A nanobody against a UPF0149 family protein from Methylococcaceae

The target was a UPF0149 family protein from Methylococcaceae: MPADQHLNADGLSGFFYALTITPAIIDPADWMAELFYGERPNLNGKQSKDLKKAVAAVIKAGNKALLNNDLKFPFDFSALDDATLDRVWHWCAGFLQGLYLRLPFWKSGIIADERQQASDVVSNSVDIIFALVEGNVAVLKNLDQLKEQLQLAGKDPTDELIMASLLQTLPEAYECIRLFAAQMSQRLLARQQAEAPVGAKP

The starting nanobody, numbered sequentially along its chain, was: DVQLQASGGGSVQAGGSLRLSCVASQNILSFFSLGWYRQVPGSQRERVALIASGITSLAGSVEGRFTISRDNAKNSIYLQMNNLKPEDSAVYYCRAAGFLAYWGQGTQVTVSS

A model of the two together, with the target as the first chain:
Amino acid sequence: MPADQHLNADGLSGFFYALTITPAIIDPADWMAELFYGERPNLNGKQSKDLKKAVAAVIKAGNKALLNNDLKFPFDFSALDDATLDRVWHWCAGFLQGLYLRLPFWKSGIIADERQQASDVVSNSVDIIFALVEGNVAVLKNLDQLKEQLQLAGKDPTDELIMASLLQTLPEAYECIRLFAAQMSQRLLARQQAEAPVGAKP
Amino acid sequence: DVQLQASGGGSVQAGGSLRLSCVASQNILSFFSLGWYRQVPGSQRERVALIASGITSLAGSVEGRFTISRDNAKNSIYLQMNNLKPEDSAVYYCRAAGFLAYWGQGTQVTVSS
């Protein structure tokens, strides 16, 4: 109940990863309501100060990593256990919240992708994350194709096997999303510079 | 039933070049991520190079020295490694990831000083 009304540390990290990769000012108004699932938090003055301080540290670390081309999916899948999977789930759930907060950027980037090829890959990457967070393979648009591929490999295409397979591609799914966002950010900056004449008025 | 066959490793002196190849048993257009990873004994695998969303990405430690490429007609992924350093010594693995992900067997690269 109260614990379900805010992102935990992993969810917070995923949430601000999504905000960091998009070219918009990270404003307390943008994230405060979203961290509590749209509900007003019941925080005392110390709790509010501690939260704002923790959030500021996360934003600063994320921006530094982005500038250094060092922003990475933070989980190593070489030693998966239930505790690590729980952390991954919270991180992915937080990321999806941040993604939805930045939906206008993502929609405009997808529309601007002239070949549609990169935006299809990004959409498939988001679907992987969404299926894992929802615990539901049926959200995958390509489910029948995936089942056929597993059957051709001699494997039983159970929901459990499909989810395990999606989990193994999660680092690449996030990298695809990050690279698309970086490309669209560069295009947006170039467009803004071209549309803002220096010292001139028509 | 996807298999990735990595080759091209070997021993080379510092400053030298190697070209790694990875041949997939199925059409590599079905993957949204193609990459090369490396591992030194006692360490975790690290990403070296990736093609994703039509974009290449290189680890900072190899930027300007390594190039990743693909040949769709040959179902192949390549890593051109120039100006090799002793710290590049590792087992190199190719990886293809879509809704399913696959690893190659690995090929040893050894760079002597």

All structures and binding effects described here were computed, and none was measured.

The first variant was p.Leu50Asn/p.Ala101Leu. The binder's Leu50, in CDR2, lay against the target's Glu175, while Ala101, in CDR3, grazed target residues Gln168 and Thr169. The pair left the predicted hold on the target far looser than the starting design's. No reliable binding pose emerged, so lost nonpolar contact at 50 could not be separated from possible crowding at 101.

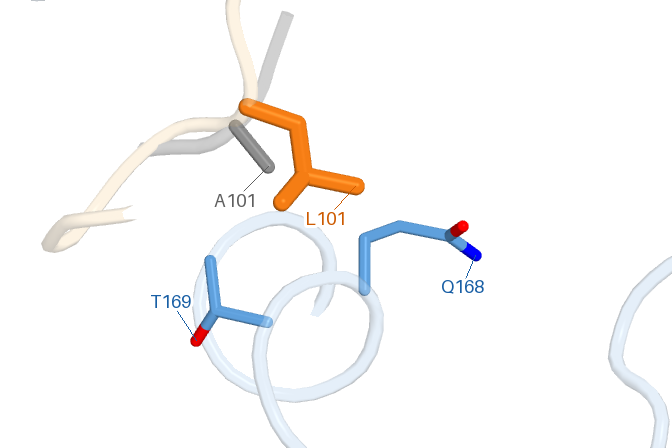
The p.Ala101Leu change beside the target's Gln168 and Thr169, with the old side chain gray, the new one orange and target residues blue. These views use one predicted model apiece and draw its polar contacts as dashes; the text goes by what most predictions agree on, which may be fewer bonds.

In p.Ser33Asn/p.Phe99Ile, the original Ser33 of CDR1 touched the target's Glu172, and Phe99 of CDR3 nestled among its Asn124, Ile128, Leu140, Asn142, Leu146 and Leu166. With these changes, the nanobody was predicted to be a far inferior binder. Its placement was uncertain. Isoleucine may have filled this largely hydrophobic pocket poorly, though Asn33 could also have contributed.

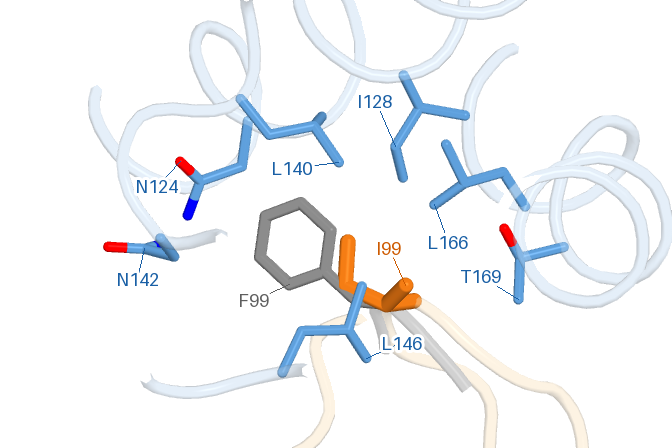
The p.Phe99Ile change, overlaid on the earlier pose, near the target's Ile128, Leu140, Leu146 and Leu166.

Next came p.Ser57Asp, at a CDR2 serine resting on the target's Leu179. Its computed binding was much weaker than that of the best design so far, still the starting one. No dependable pose was found, but a negative charge near the target's Glu175 was a plausible cost.

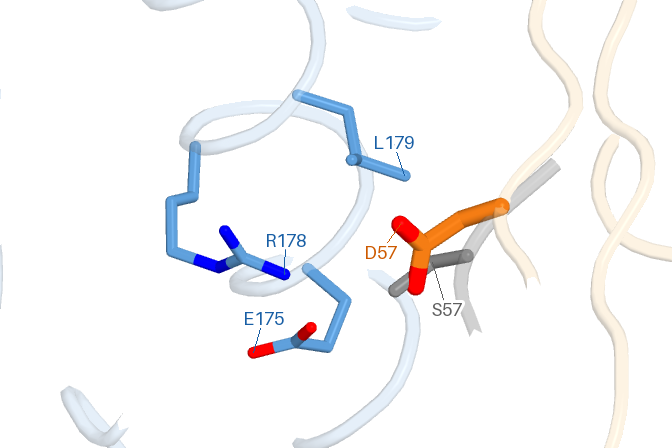
The p.Ser57Asp change with the target's Glu175, Arg178 and Leu179.

The p.Phe99Thr variant replaced only the ring in the pocket around the target's Ile128 and Leu146. Predicted affinity fell. Thr99 hydrogen-bonded to the target's Asn142 and still touched Leu146 and Leu166, but no longer reached Asn124, Ile128 or Leu140. The polar bond apparently could not replace a large buried hydrophobic surface.

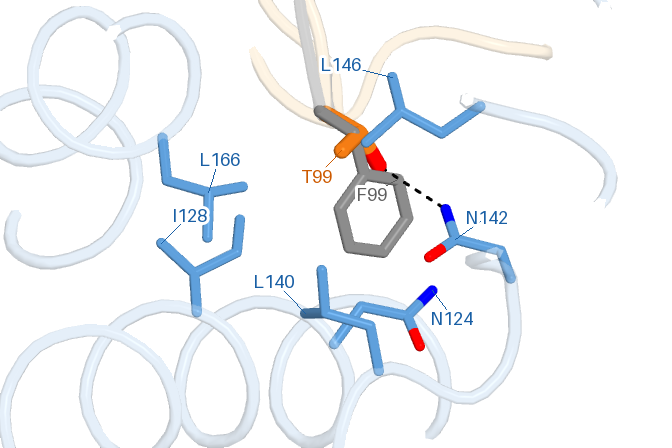
The p.Phe99Thr change among the target's Asn124, Ile128, Leu140, Asn142, Leu146 and Leu166.

The p.Ala97Lys change lengthened a CDR3 side chain that sat against the target's Glu172. Set against the best design so far, this variant was a much weaker binder in the prediction. It had no well-defined pose. Although lysine complements glutamate in charge, there may have been room for little more than a methyl group.

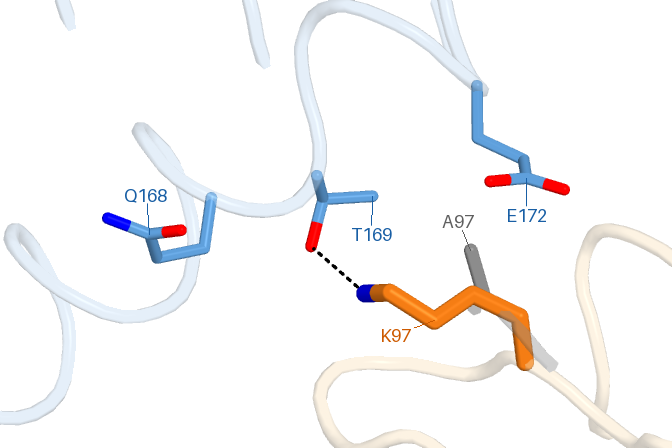
The p.Ala97Lys change near the target's Gln168, Thr169 and Glu172.

The p.Ala97Arg/p.Tyr102Gln variant altered the same alanine beside the target's Glu172, plus a CDR3 tyrosine that brushed its Gln149. Together they greatly worsened modelled binding. The pose was again unresolved, consistent with crowding at 97, although the effect of Gln102 was not isolated.

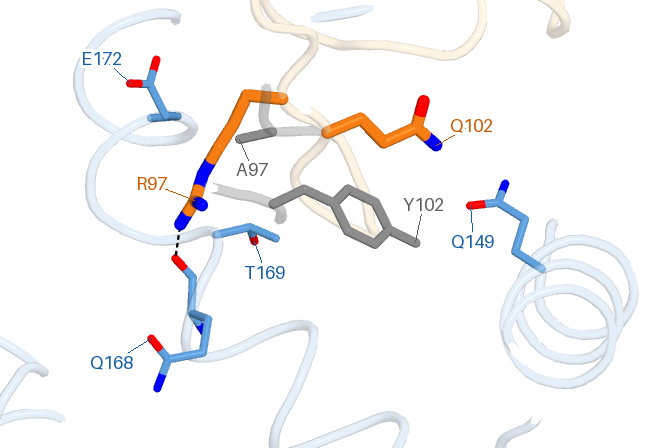
The p.Ala97Arg/p.Tyr102Gln changes with the target's Gln149, Gln168, Thr169 and Glu172.

In p.Phe32Ile/p.Ser57Trp, the replaced CDR1 phenylalanine had contacted the target's Val121 and Ile128, and the serine its Leu179. These changes left the predicted grip far looser. Without a trustworthy pose, either losing the ring at 32 or adding bulk at 57 could have been responsible.

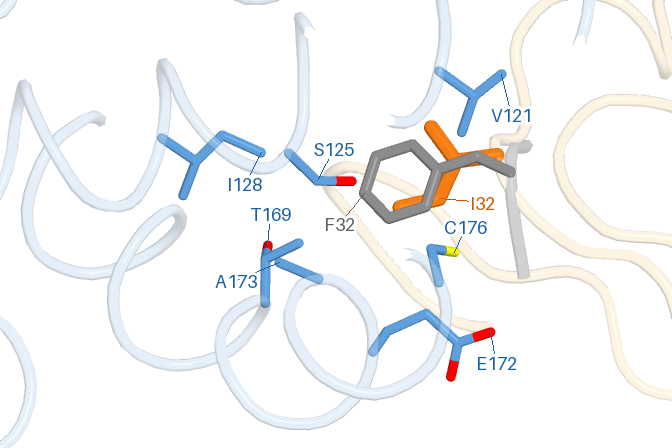
The p.Phe32Ile change near the target's Val121, Ile128, Glu172 and Cys176.

The p.Phe32Tyr/p.Gly54Asp variant changed that phenylalanine on the target's Val121 and Ile128, along with a CDR2 glycine that had no lasting target contact. It was predicted to be a far superior binder and became the best design so far. Tyr32 made no persistent contact, and Asp54 only skimmed the target's Ala118 and Gln183. Elsewhere, the binder's Phe31 settled against the target's Val121 and Asn124, Leu29 reached the target's Gln145, and Ser33 left the target's Glu172. The gain may have come from reseating CDR1, but neither change could be credited alone.

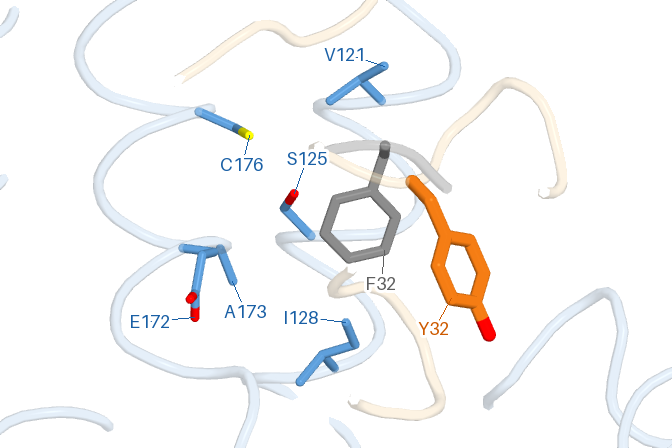
The p.Phe32Tyr change near the target's Val121, Ser125, Ile128 and Glu172.

On this background came p.Arg95Leu/p.Phe99Ile. Arg95, in CDR3, formed a salt bridge with the target's Glu172 and a hydrogen bond to its Gln168 backbone, while Phe99 occupied the hydrophobic pocket. Computed binding was far weaker than that of the best design so far. No convincing pose remained, perhaps because a charged anchor and an aromatic one had been removed together.

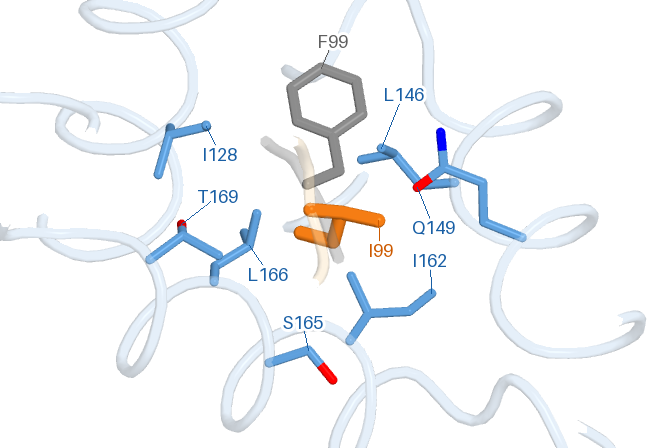
The p.Phe99Ile change near the target's Ile128, Leu146, Ile162 and Leu166.

The p.Ser53Gly change trimmed a CDR2 serine that touched the target's Gln117 and Ala118 and hydrogen-bonded to the latter's backbone. Predicted affinity stayed about where it was, and the change was not kept. Gly53 lightly touched those residues and the target's Val121, while the binder's Ala52 gained contact with the target's Cys176. The serine's bond seemed dispensable, or was offset by small rearrangements.

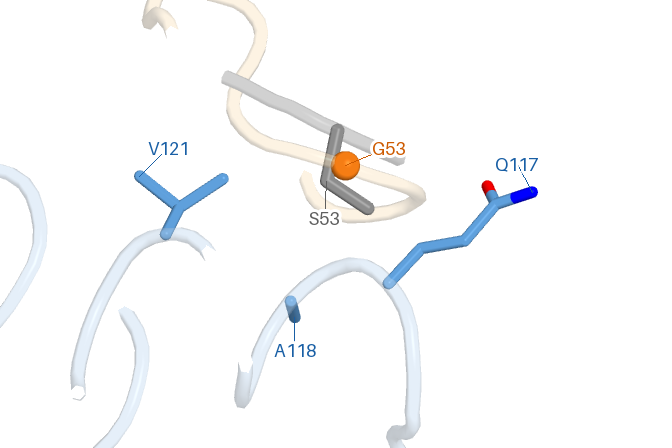
The p.Ser53Gly change beside the target's Gln117, Ala118 and Val121.

The p.Ile55Leu change reshaped a CDR2 side chain lying among the target's Ala118, Leu179, Phe180 and Gln183. This variant was a stronger predicted binder and became the best design so far. Leu55 kept the same partners, so the contacts alone did not explain the gain, though branching farther from the backbone may have suited this hydrophobic patch. The binder's Asp54 now hydrogen-bonded to the target's Gln183 and Gln44 to the target's Ser78, while Leu50 shifted from the target's Glu175 to Glu172.

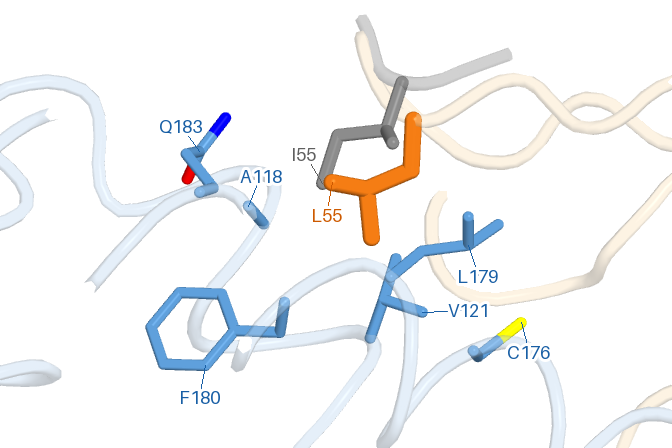
The p.Ile55Leu change among the target's Ala118, Leu179, Phe180 and Gln183.

Next, p.Gly98Lys added a side chain to a CDR3 glycine whose backbone hydrogen-bonded to the target's Thr169. This sharply worsened modelled binding. Lys98 made only glancing contacts with the target's Asn124, Ile128, Gln145 and Thr169, and the hydrogen bond disappeared. The binder's Phe31 and Ala52 also left the target's Val121, suggesting that accommodating lysine displaced the neighboring loops.

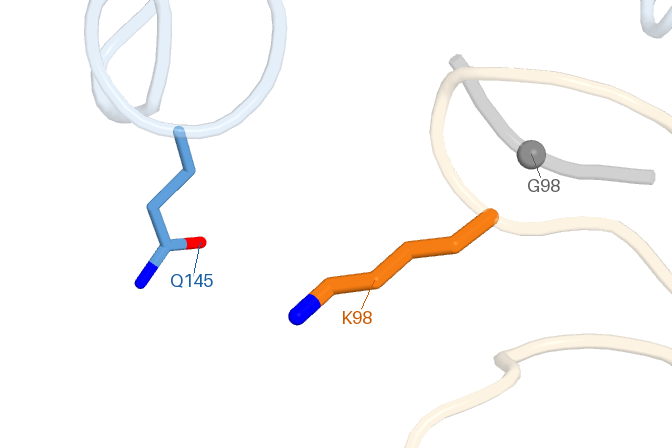
The p.Gly98Lys change with the target's Gln145.

The p.Leu100Pro change replaced a CDR3 leucine resting on the target's Leu146 and Leu150. It loosened the predicted hold. Pro100 touched the target's Gln145 and Leu146 but missed Leu150, and the binder's Phe31 lost its packing against the target's Val121 and Asn124. Proline's shorter reach and constrained backbone probably both mattered.

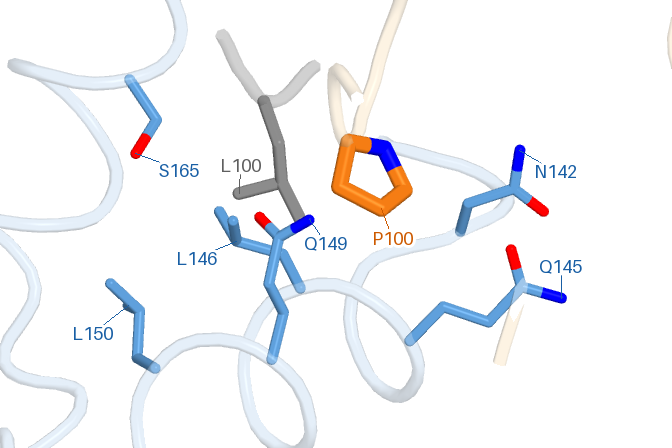
The p.Leu100Pro change near the target's Gln145, Leu146, Gln149 and Leu150.

With p.Arg95Leu alone, the arginine bonded to the target's Glu172 and Gln168 was replaced while Phe99 remained. The result was an inferior predicted binder. Leu95 still touched the target's Glu172 but could form neither polar bond. The binder's Arg47 took up a salt bridge with that glutamate, apparently without fully compensating.

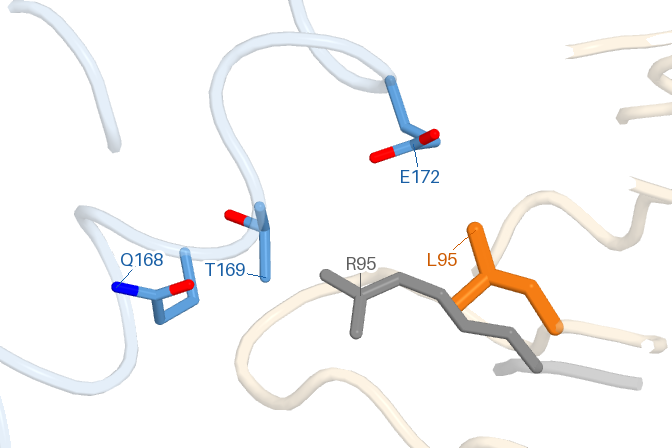
The p.Arg95Leu change with the target's Gln168, Thr169 and Glu172.

In p.Leu50Arg, the replaced leucine had lain against the target's Glu172. Computed binding was much weaker than that of the best design so far, and no credible pose emerged. Together with the Asn50 variant, this suggested that the position favored a medium-sized nonpolar side chain despite the acidic neighbors.

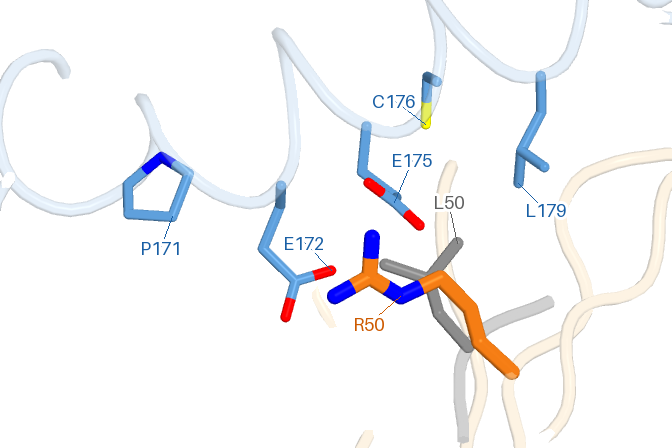
The p.Leu50Arg change near the target's Pro171, Glu172, Glu175 and Leu179.

In p.Asp54Gly/p.Ser57Asp, the outgoing Asp54 hydrogen-bonded to the target's Gln183, while Ser57 hydrogen-bonded to its Glu175 and touched its Leu179. Predicted affinity fell. Gly54 bonded to the target's Gln183 through its backbone. Asp57 stayed on the target's Leu179 and formed a salt bridge with Arg178, but sat close to the like-charged Glu175. Repulsion in place of a hydrogen bond would fit both Asp57 variants, although the reversion at 54 may have contributed.

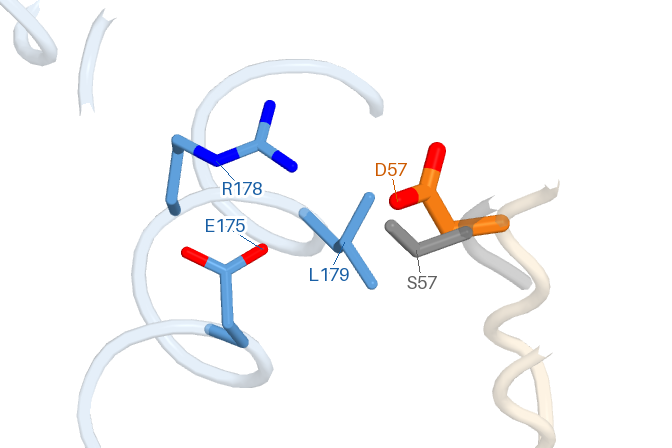
The p.Ser57Asp change with the target's Glu175, Arg178 and Leu179.

The best design overall carried p.Phe32Tyr/p.Gly54Asp/p.Ile55Leu and was predicted to bind far better than the start, with a confidently modelled interface: DVQLQASGGGSVQAGGSLRLSCVASQNILSFYSLGWYRQVPGSQRERVALIASDLTSLAGSVEGRFTISRDNAKNSIYLQMNNLKPEDSAVYYCRAAGFLAYWGQGTQVTVSS

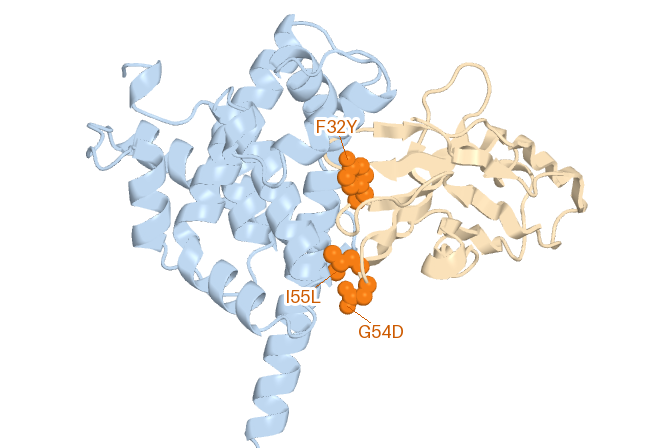
The final complex, with the target pale blue, the binder pale orange and side chains that differ from the start as orange spheres.

The predictions favored hydrophobic anchors around a polar center. On the binder, these were a large aromatic ring at 99 for the target's Ile128, Leu140, Leu146 and Leu166, leucine at 100 for its Leu146 and Leu150, and leucine at 55 for its Leu179 and Phe180. Tyr32 and Asp54 were favored as a pair, with Phe31 resting on the target's Val121. At the center, the target's Glu172 was best met by the binder's Arg95, alongside Tyr37 and a nonpolar Leu50.

The predictions also favored keeping the binder small at Ala97 and Gly98 and retaining a neutral hydrogen-bond donor at Ser57, whereas Ser53 tolerated glycine. They disfavored shrinking the ring at 99, removing the charge at 95, proline at 100, aspartate at 57, and long positive side chains at 50, 97 or 98, even where a target glutamate lay nearby.